# Side-chain substitutions in a minibinder against a mouse C-type lectin domain

The surface covered by the binder centres on an exposed β-strand, flanked by a hydrophobic helical patch and an acidic patch. It belongs to the C-type lectin domain of mouse killer cell lectin-like receptor subfamily B member 1F.

Target sequence: HWNKCLFVSQISRPWAEGRDACSMEDAILLLIENKEELRFVQNLIKGKEQLFFIGLKYVQKEKIWKWIDGSILNPNLLRITGKDKENSCAIISHTEVFSDSCSSDNHWICQ

Starting binder, 88 residues: MRRVVLALEAGDGYIVLYPVEEGGSPYDLLVMPVEPDSDEELREAIRRLAANPRVRRFVLRRLAELRAEYEVEFNENARELVDLVRAQ

The two are predicted to dock like this:
Amino acid sequence: HWNKCLFVSQISRPWAEGRDACSMEDAILLLIENKEELRFVQNLIKGKEQLFFIGLKYVQKEKIWKWIDGSILNPNLLRITGKDKENSCAIISHTEVFSDSCSSDNHWICQ
Amino acid sequence: MRRVVLALEAGDGYIVLYPVEEGGSPYDLLVMPVEPDSDEELREAIRRLAANPRVRRFVLRRLAELRAEYEVEFNENARELVDLVRAQ
């Protein structure tokens, strides 16, 4: 099994505040590296109404989604539903990963 | 002063640390992906959590924050985690 410990926020805030909150714990926003990790996170949040920012953000200059470690989103791993391109950040629910404004208030997951 | 119980429990493929307040909805604080099949495996997972410096700092910080607003109690598993974390 993957061995990441996850830290879940108690409050909802914009993406950048979530990122900064993770850094205060010597952590980063969640990176999902494979299907098993995706299924685990979605199972963890199953039954919750909250939505969670992860470490995936749209880079307008390059017109691609990038993880905060700089790697490019592999479309075979997950597909993001939604329209926003500029100032868009990824949120995860128990069934999908959505595009939302980075300025919206959502919970977040750190690793 | 309001009361909260800090609980650690095994879930479906994970162990989770979370606070429970009267009338409040639980929310997870810390999750470790492990599937303990016995009490001994659960206790080993708790020891592994306590040995992680990031977990230790996180637990101590969150406990301090909770104690600013609540009288904090623990279930058996959470007490073990906190005792181990503080023993460092």

The binder's third strand pairs with the target strand at L6 and V8. Its second strand reaches target F40 and L44, while its second helix faces target F7, E25 and D26. All structures and outcomes described here are computed, and none has been measured. Each variant is built on, and compared with, the best design so far, called the incumbent.

## 1. V31T

Binder V31, in the third strand, pairs its backbone with target L6 and rests against F40 and L44. In the V31T variant, predicted binding is far weaker than in the incumbent. No reliable complex emerges. Threonine is close to valine in shape, so the likely cost is placing a hydroxyl against a hydrophobic patch.

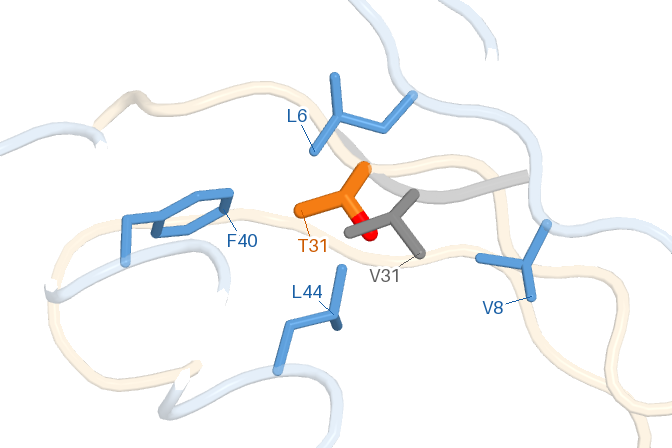
V31T beside target L6, V8, F40 and L44, with the old side chain gray, the new one orange and target residues blue. These views use one predicted model apiece and draw its polar contacts as dashes; the text follows the consensus of the predictions, so the two can differ.

## 2. Y14I and R54K

Binder Y14, in the second strand, covers target F40 and L44. R54, in the second helix, lies against target F7 and D26 and hydrogen-bonds to the Q111 backbone. Where Y14I and R54K are made, predicted affinity falls. I14 retains only F40, and K54 engages only D26. Both shorter side chains cover less surface, and either could be responsible.

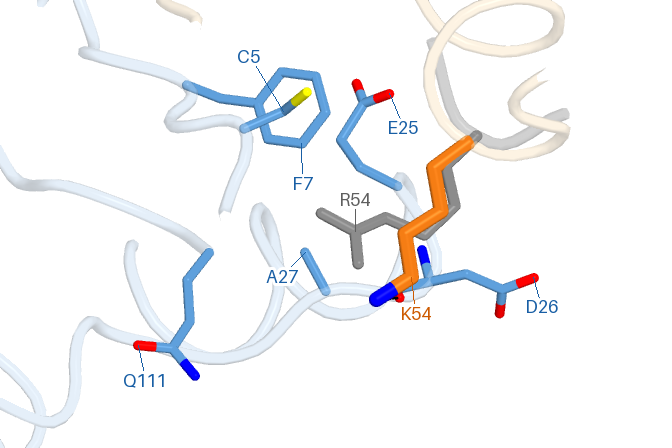
R54K among target C5, F7, E25, D26, A27 and Q111.

## 3. I15V

Binder I15, in the second strand, has no persistent contact with the target. The I15V variant's computed affinity seems about the same as the incumbent's. Valine also stays out of the interface, which probably explains the indifference, and I15 is retained.

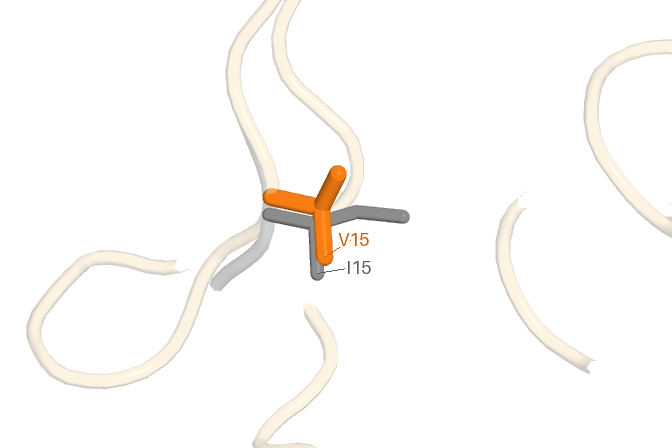
I15V, with no target residue near enough to draw.

## 4. R61L

Binder R61, in the second helix, forms a salt bridge with target E25. With R61L, the binder is predicted to bind less tightly. Leucine only grazes E25, and binder F58 loses its contact with that residue too. The uncompensated loss of a charge pair is a plausible cause.

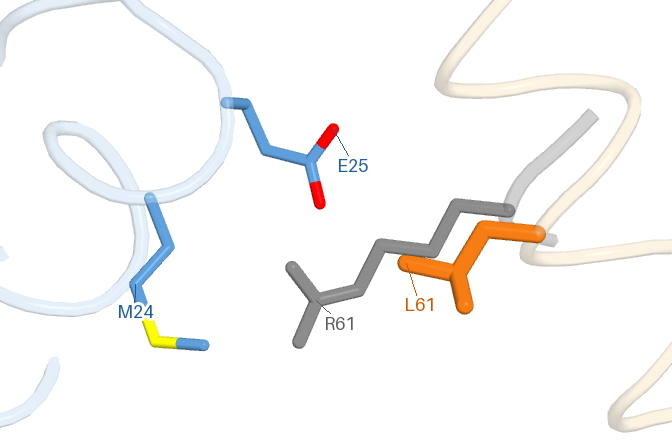
R61L near target M24 and E25.

## 5. L30Q and M32A

In the binder's third strand, L30 contacts target F7 and M32 contacts target C5. In the variant carrying L30Q and M32A, modelled binding is much weaker than in the incumbent. The binder can no longer be placed with confidence. Together the substitutions probably strip hydrophobic support from the paired strands, although their shares cannot be separated.

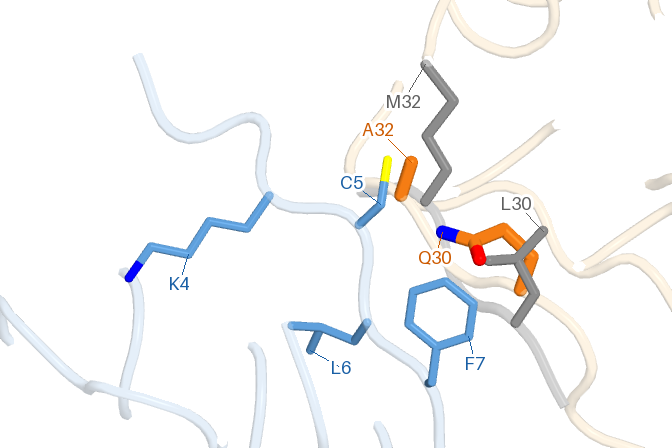
L30Q and M32A opposite target K4, C5, L6 and F7.

## 6. D28P

Binder D28, early in the third strand, touches target V8 and forms a salt bridge with K48. Where D28P is made, predicted affinity climbs, and the variant becomes the incumbent. Proline keeps V8 and gives up the salt bridge, while neighbouring Y27 gains contact with target V8 and S9, including a hydrogen bond to the S9 backbone. The proline ring may hold the binder backbone in a shape that seats Y27 better.

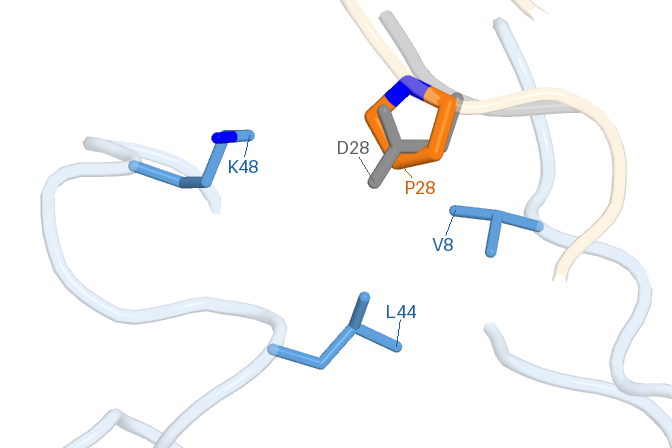
D28P beside target V8, L44 and K48.

## 7. F58Y

Binder F58, in the second helix, rests on target F7. The F58Y variant's predicted affinity is far lower than the incumbent's. Tyrosine touches both F7 and E25, and binder P26 gains a backbone hydrogen bond to target K48, but Y27 loses its packing against target S9. These modest shifts do not explain so large a loss.

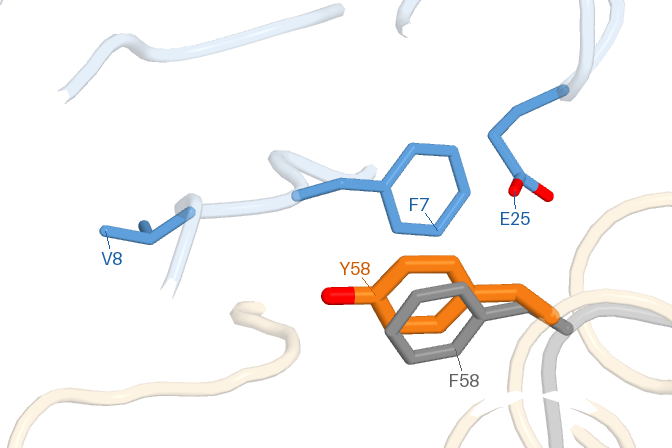
F58Y near target F7, V8 and E25.

## 8. M32W

Binder M32 lies against target C5 along the paired strands. With M32W, the modelled binder appears to bind about as tightly as before. Tryptophan keeps the C5 contact, while binder Y14 loses target L44. The position seems to accept extra bulk without profiting from it, and the incumbent stands.

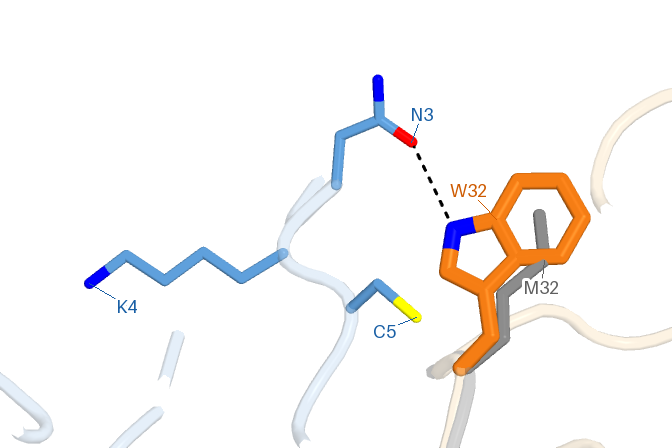
M32W alongside target N3, K4 and C5.

## 9. D12E, N52R and R57V

Binder loop residues D12 and N52 brush target N43 and C5 respectively, and R57, in the second helix, forms a salt bridge with target D26. In the variant combining D12E, N52R and R57V, predicted binding is weaker than in the incumbent. R52 settles against C5, but neither E12 nor V57 holds a target contact. The lost salt bridge is a reasonable suspect, though its effect is not isolated.

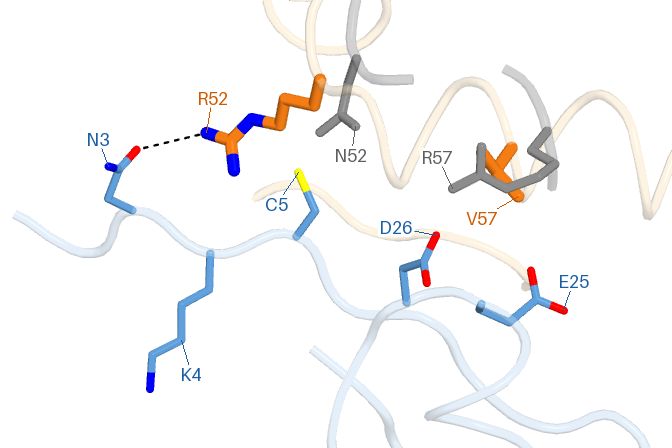
N52R and R57V with target N3, K4, C5, E25 and D26.

## 10. P19V and M32W

Binder P19, in the second strand, makes no lasting target contact, and M32 touches target C5. Where P19V and M32W are made together, computed affinity rises, and both are carried forward. V19 lightly touches target Q10, and W32 stays on C5. Binder L30 gains C5, the P26 backbone bonds to target K48, and P28 moves from target V8 to L44, which Y14 releases.

Because M32W alone is neutral, the gain appears to need P19V, by itself or in combination. Valine suits a β-strand better than proline and may let the binder's sheet settle differently.

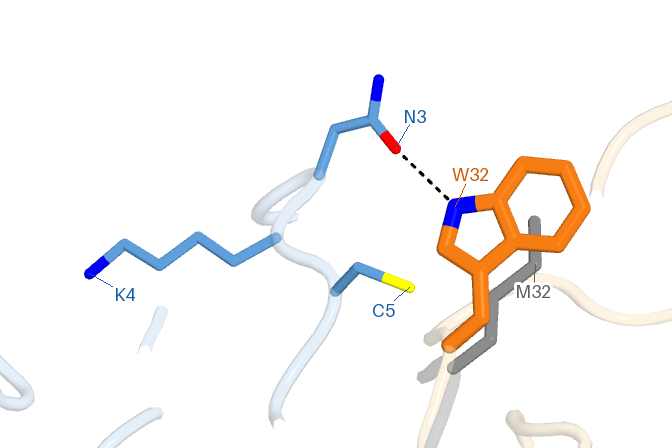
M32W next to target N3, K4 and C5.

## 11. P26W

Binder P26, in the loop before the third strand, hydrogen-bonds through its backbone to target K48. The P26W variant's expected affinity is lower than the incumbent's. The bond survives and binder P28 regains target V8, so the contacts offer no clear cause. The loop may benefit from proline's rigidity.

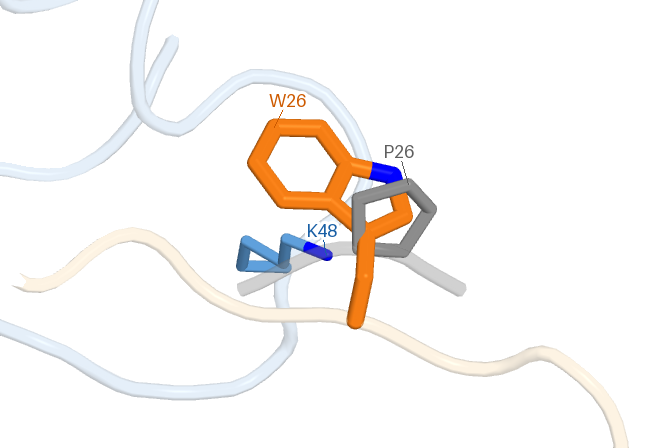
P26W near target K48.

## 12. V55E

Binder V55, in the second helix, contacts target F7. With V55E, the binder is predicted to bind more tightly, and the substitution joins the incumbent. Glutamate reaches target C5 as well as F7, and binder R54 gains contact with target E25. No new salt bridge appears, so the benefit may come from the longer side chain's reach.

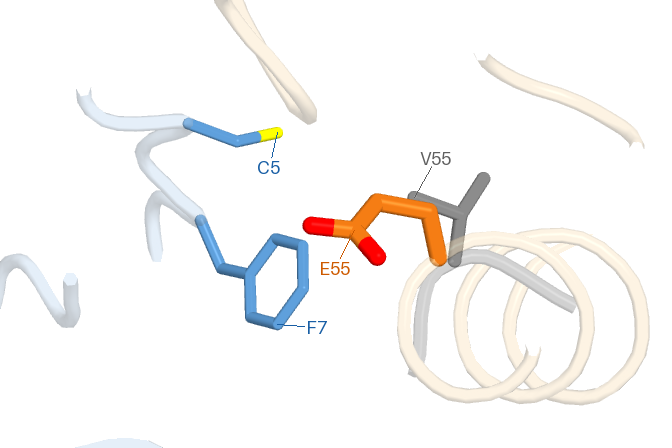
V55E against target C5 and F7.

## 13. P26R and L29A

The backbone of binder P26 bonds to target K48, while L29, in the third strand, pairs with target V8 and leans on Q10. In the variant carrying P26R and L29A, computed binding is far weaker than in the incumbent. No dependable binding arrangement is found. A looser loop could contribute, as could alanine's smaller surface and poorer strand preference.

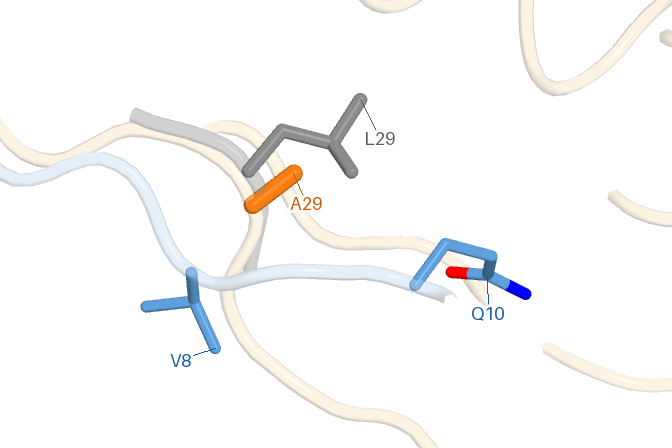
L29A beside target V8 and Q10.

## 14. P26R

Here only binder P26, the backbone partner of target K48, changes. Where P26R is made alone, predicted affinity drops. The K48 bond persists and binder R54 gains a hydrogen bond to the target C5 backbone, so, as with tryptophan, lost rigidity is a possible cause. The milder decline suggests that L29A adds to the damage in variant 13.

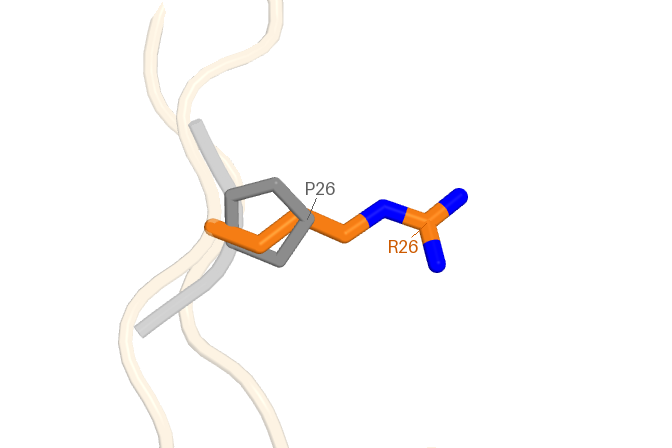
P26R, with no target residue close enough to be shown.

## 15. P33S, F58Y and V85A

Binder P33, in the third strand, touches target W2, N3 and K4, and F58 now touches target F7 and E25. V85, in the third helix, lies outside the interface. With P33S, F58Y and V85A, modelled affinity is higher than the incumbent's, and all three are kept.

S33 retains W2 and hydrogen-bonds to the backbones of N3 and K4. Unlike proline, serine has a backbone NH, which probably allows its new main-chain pairing with K4. Y58 bonds to the target V8 backbone and R54 to that of C5, while A85 makes no stable contact. The V8 bond is absent in variant 7, so tyrosine's value may depend on its hydroxyl finding a partner. No single substitution can be credited.

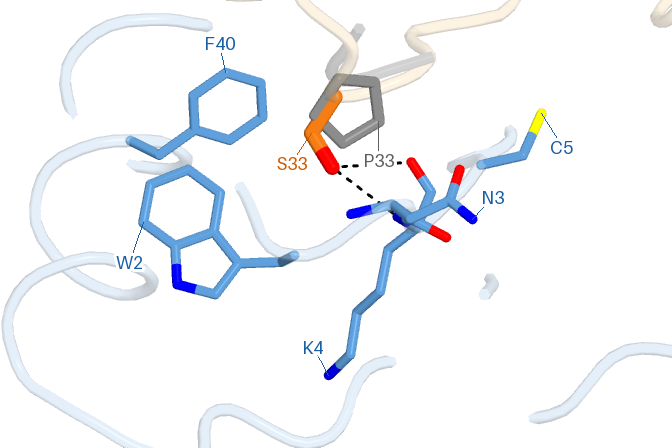
P33S among target W2, N3, K4, C5 and F40.

## 16. Y58V

Binder Y58 spans target F7 and E25 and bonds to the V8 backbone. With Y58V, the binder is expected to bind far less tightly. Valine keeps only F7. Binder L30 and R54 also lose their links to target C5, and W32 loses a hydrogen bond to target N3. A large aromatic side chain here seems to support the surrounding interface.

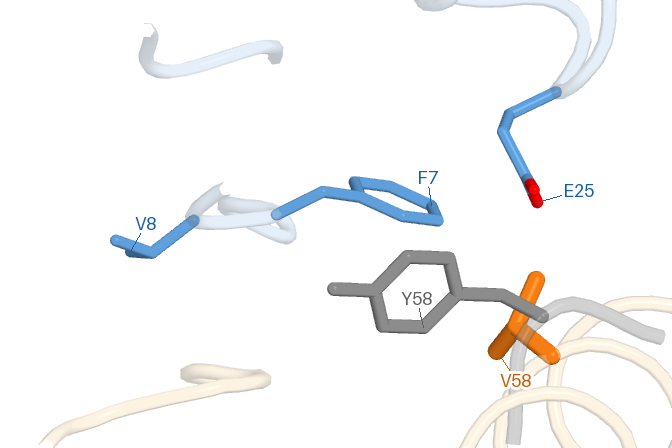
Y58V facing target F7, V8 and E25.

## 17. R61L

Binder R61 now bonds to the backbone of target M24 besides pairing with E25. In this R61L variant, predicted binding is about as strong as in the incumbent, which is retained. Leucine scarcely reaches E25, but binder R57 leaves its salt bridge with target D26 and takes over both interactions. This compensation, not seen in variant 4, may explain the different outcome.

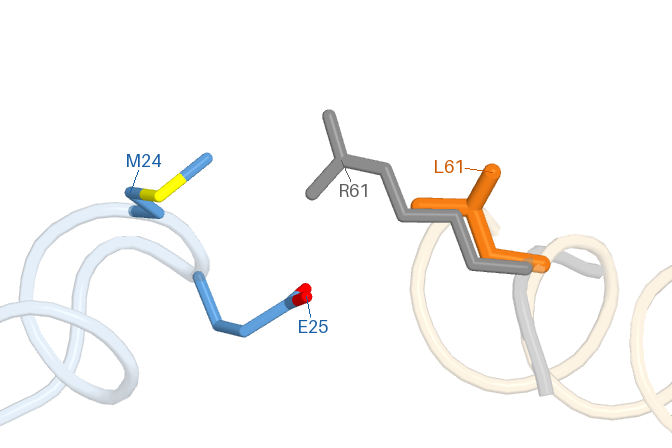
R61L beside target M24 and E25.

## The resulting design

The best design is variant 15, which carries P19V, D28P, M32W, P33S, V55E, F58Y and V85A. Its interface is modelled with confidence, and its predicted binding is far better than that of the starting design.

Final sequence: MRRVVLALEAGDGYIVLYVVEEGGSPYPLLVWSVEPDSDEELREAIRRLAANPRERRYVLRRLAELRAEYEVEFNENARELVDLARAQ

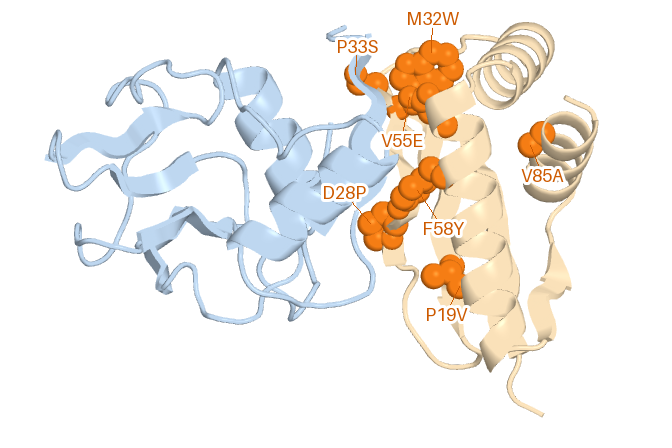
The final complex, with the target pale blue, the binder pale orange and side chains that differ from the start as orange spheres.

## What the target asks of a binder

The predictions favor a binder strand that pairs with target V8, L6 and K4 through binder positions 29, 31 and 33, with serine supplying a backbone NH at the last. Hydrophobic side chains support this pairing: leucine at 29 and 30, valine at 31 against target F40 and L44, and methionine or tryptophan at 32. Binder Y14 adds cover over F40. Proline is favored at binder positions 26 and 28, on either side of Y27, whereas valine is preferred at 19, at least alongside W32.

On the binder's second helix, the predictions favor glutamate at 55, reaching target C5 and F7, and an aromatic ring at 58, where tyrosine succeeds only in a setting that satisfies its hydroxyl. Arginines at 54, 57, 61 and 62 complement target E25 and D26, although R61 seems dispensable when R57 can take its place. The changes to avoid are a polar side chain at 31, smaller or more polar replacements among its hydrophobic strand neighbours, loss of proline at 26, a small residue at 58, and uncompensated loss of positive charge opposite the acidic patch.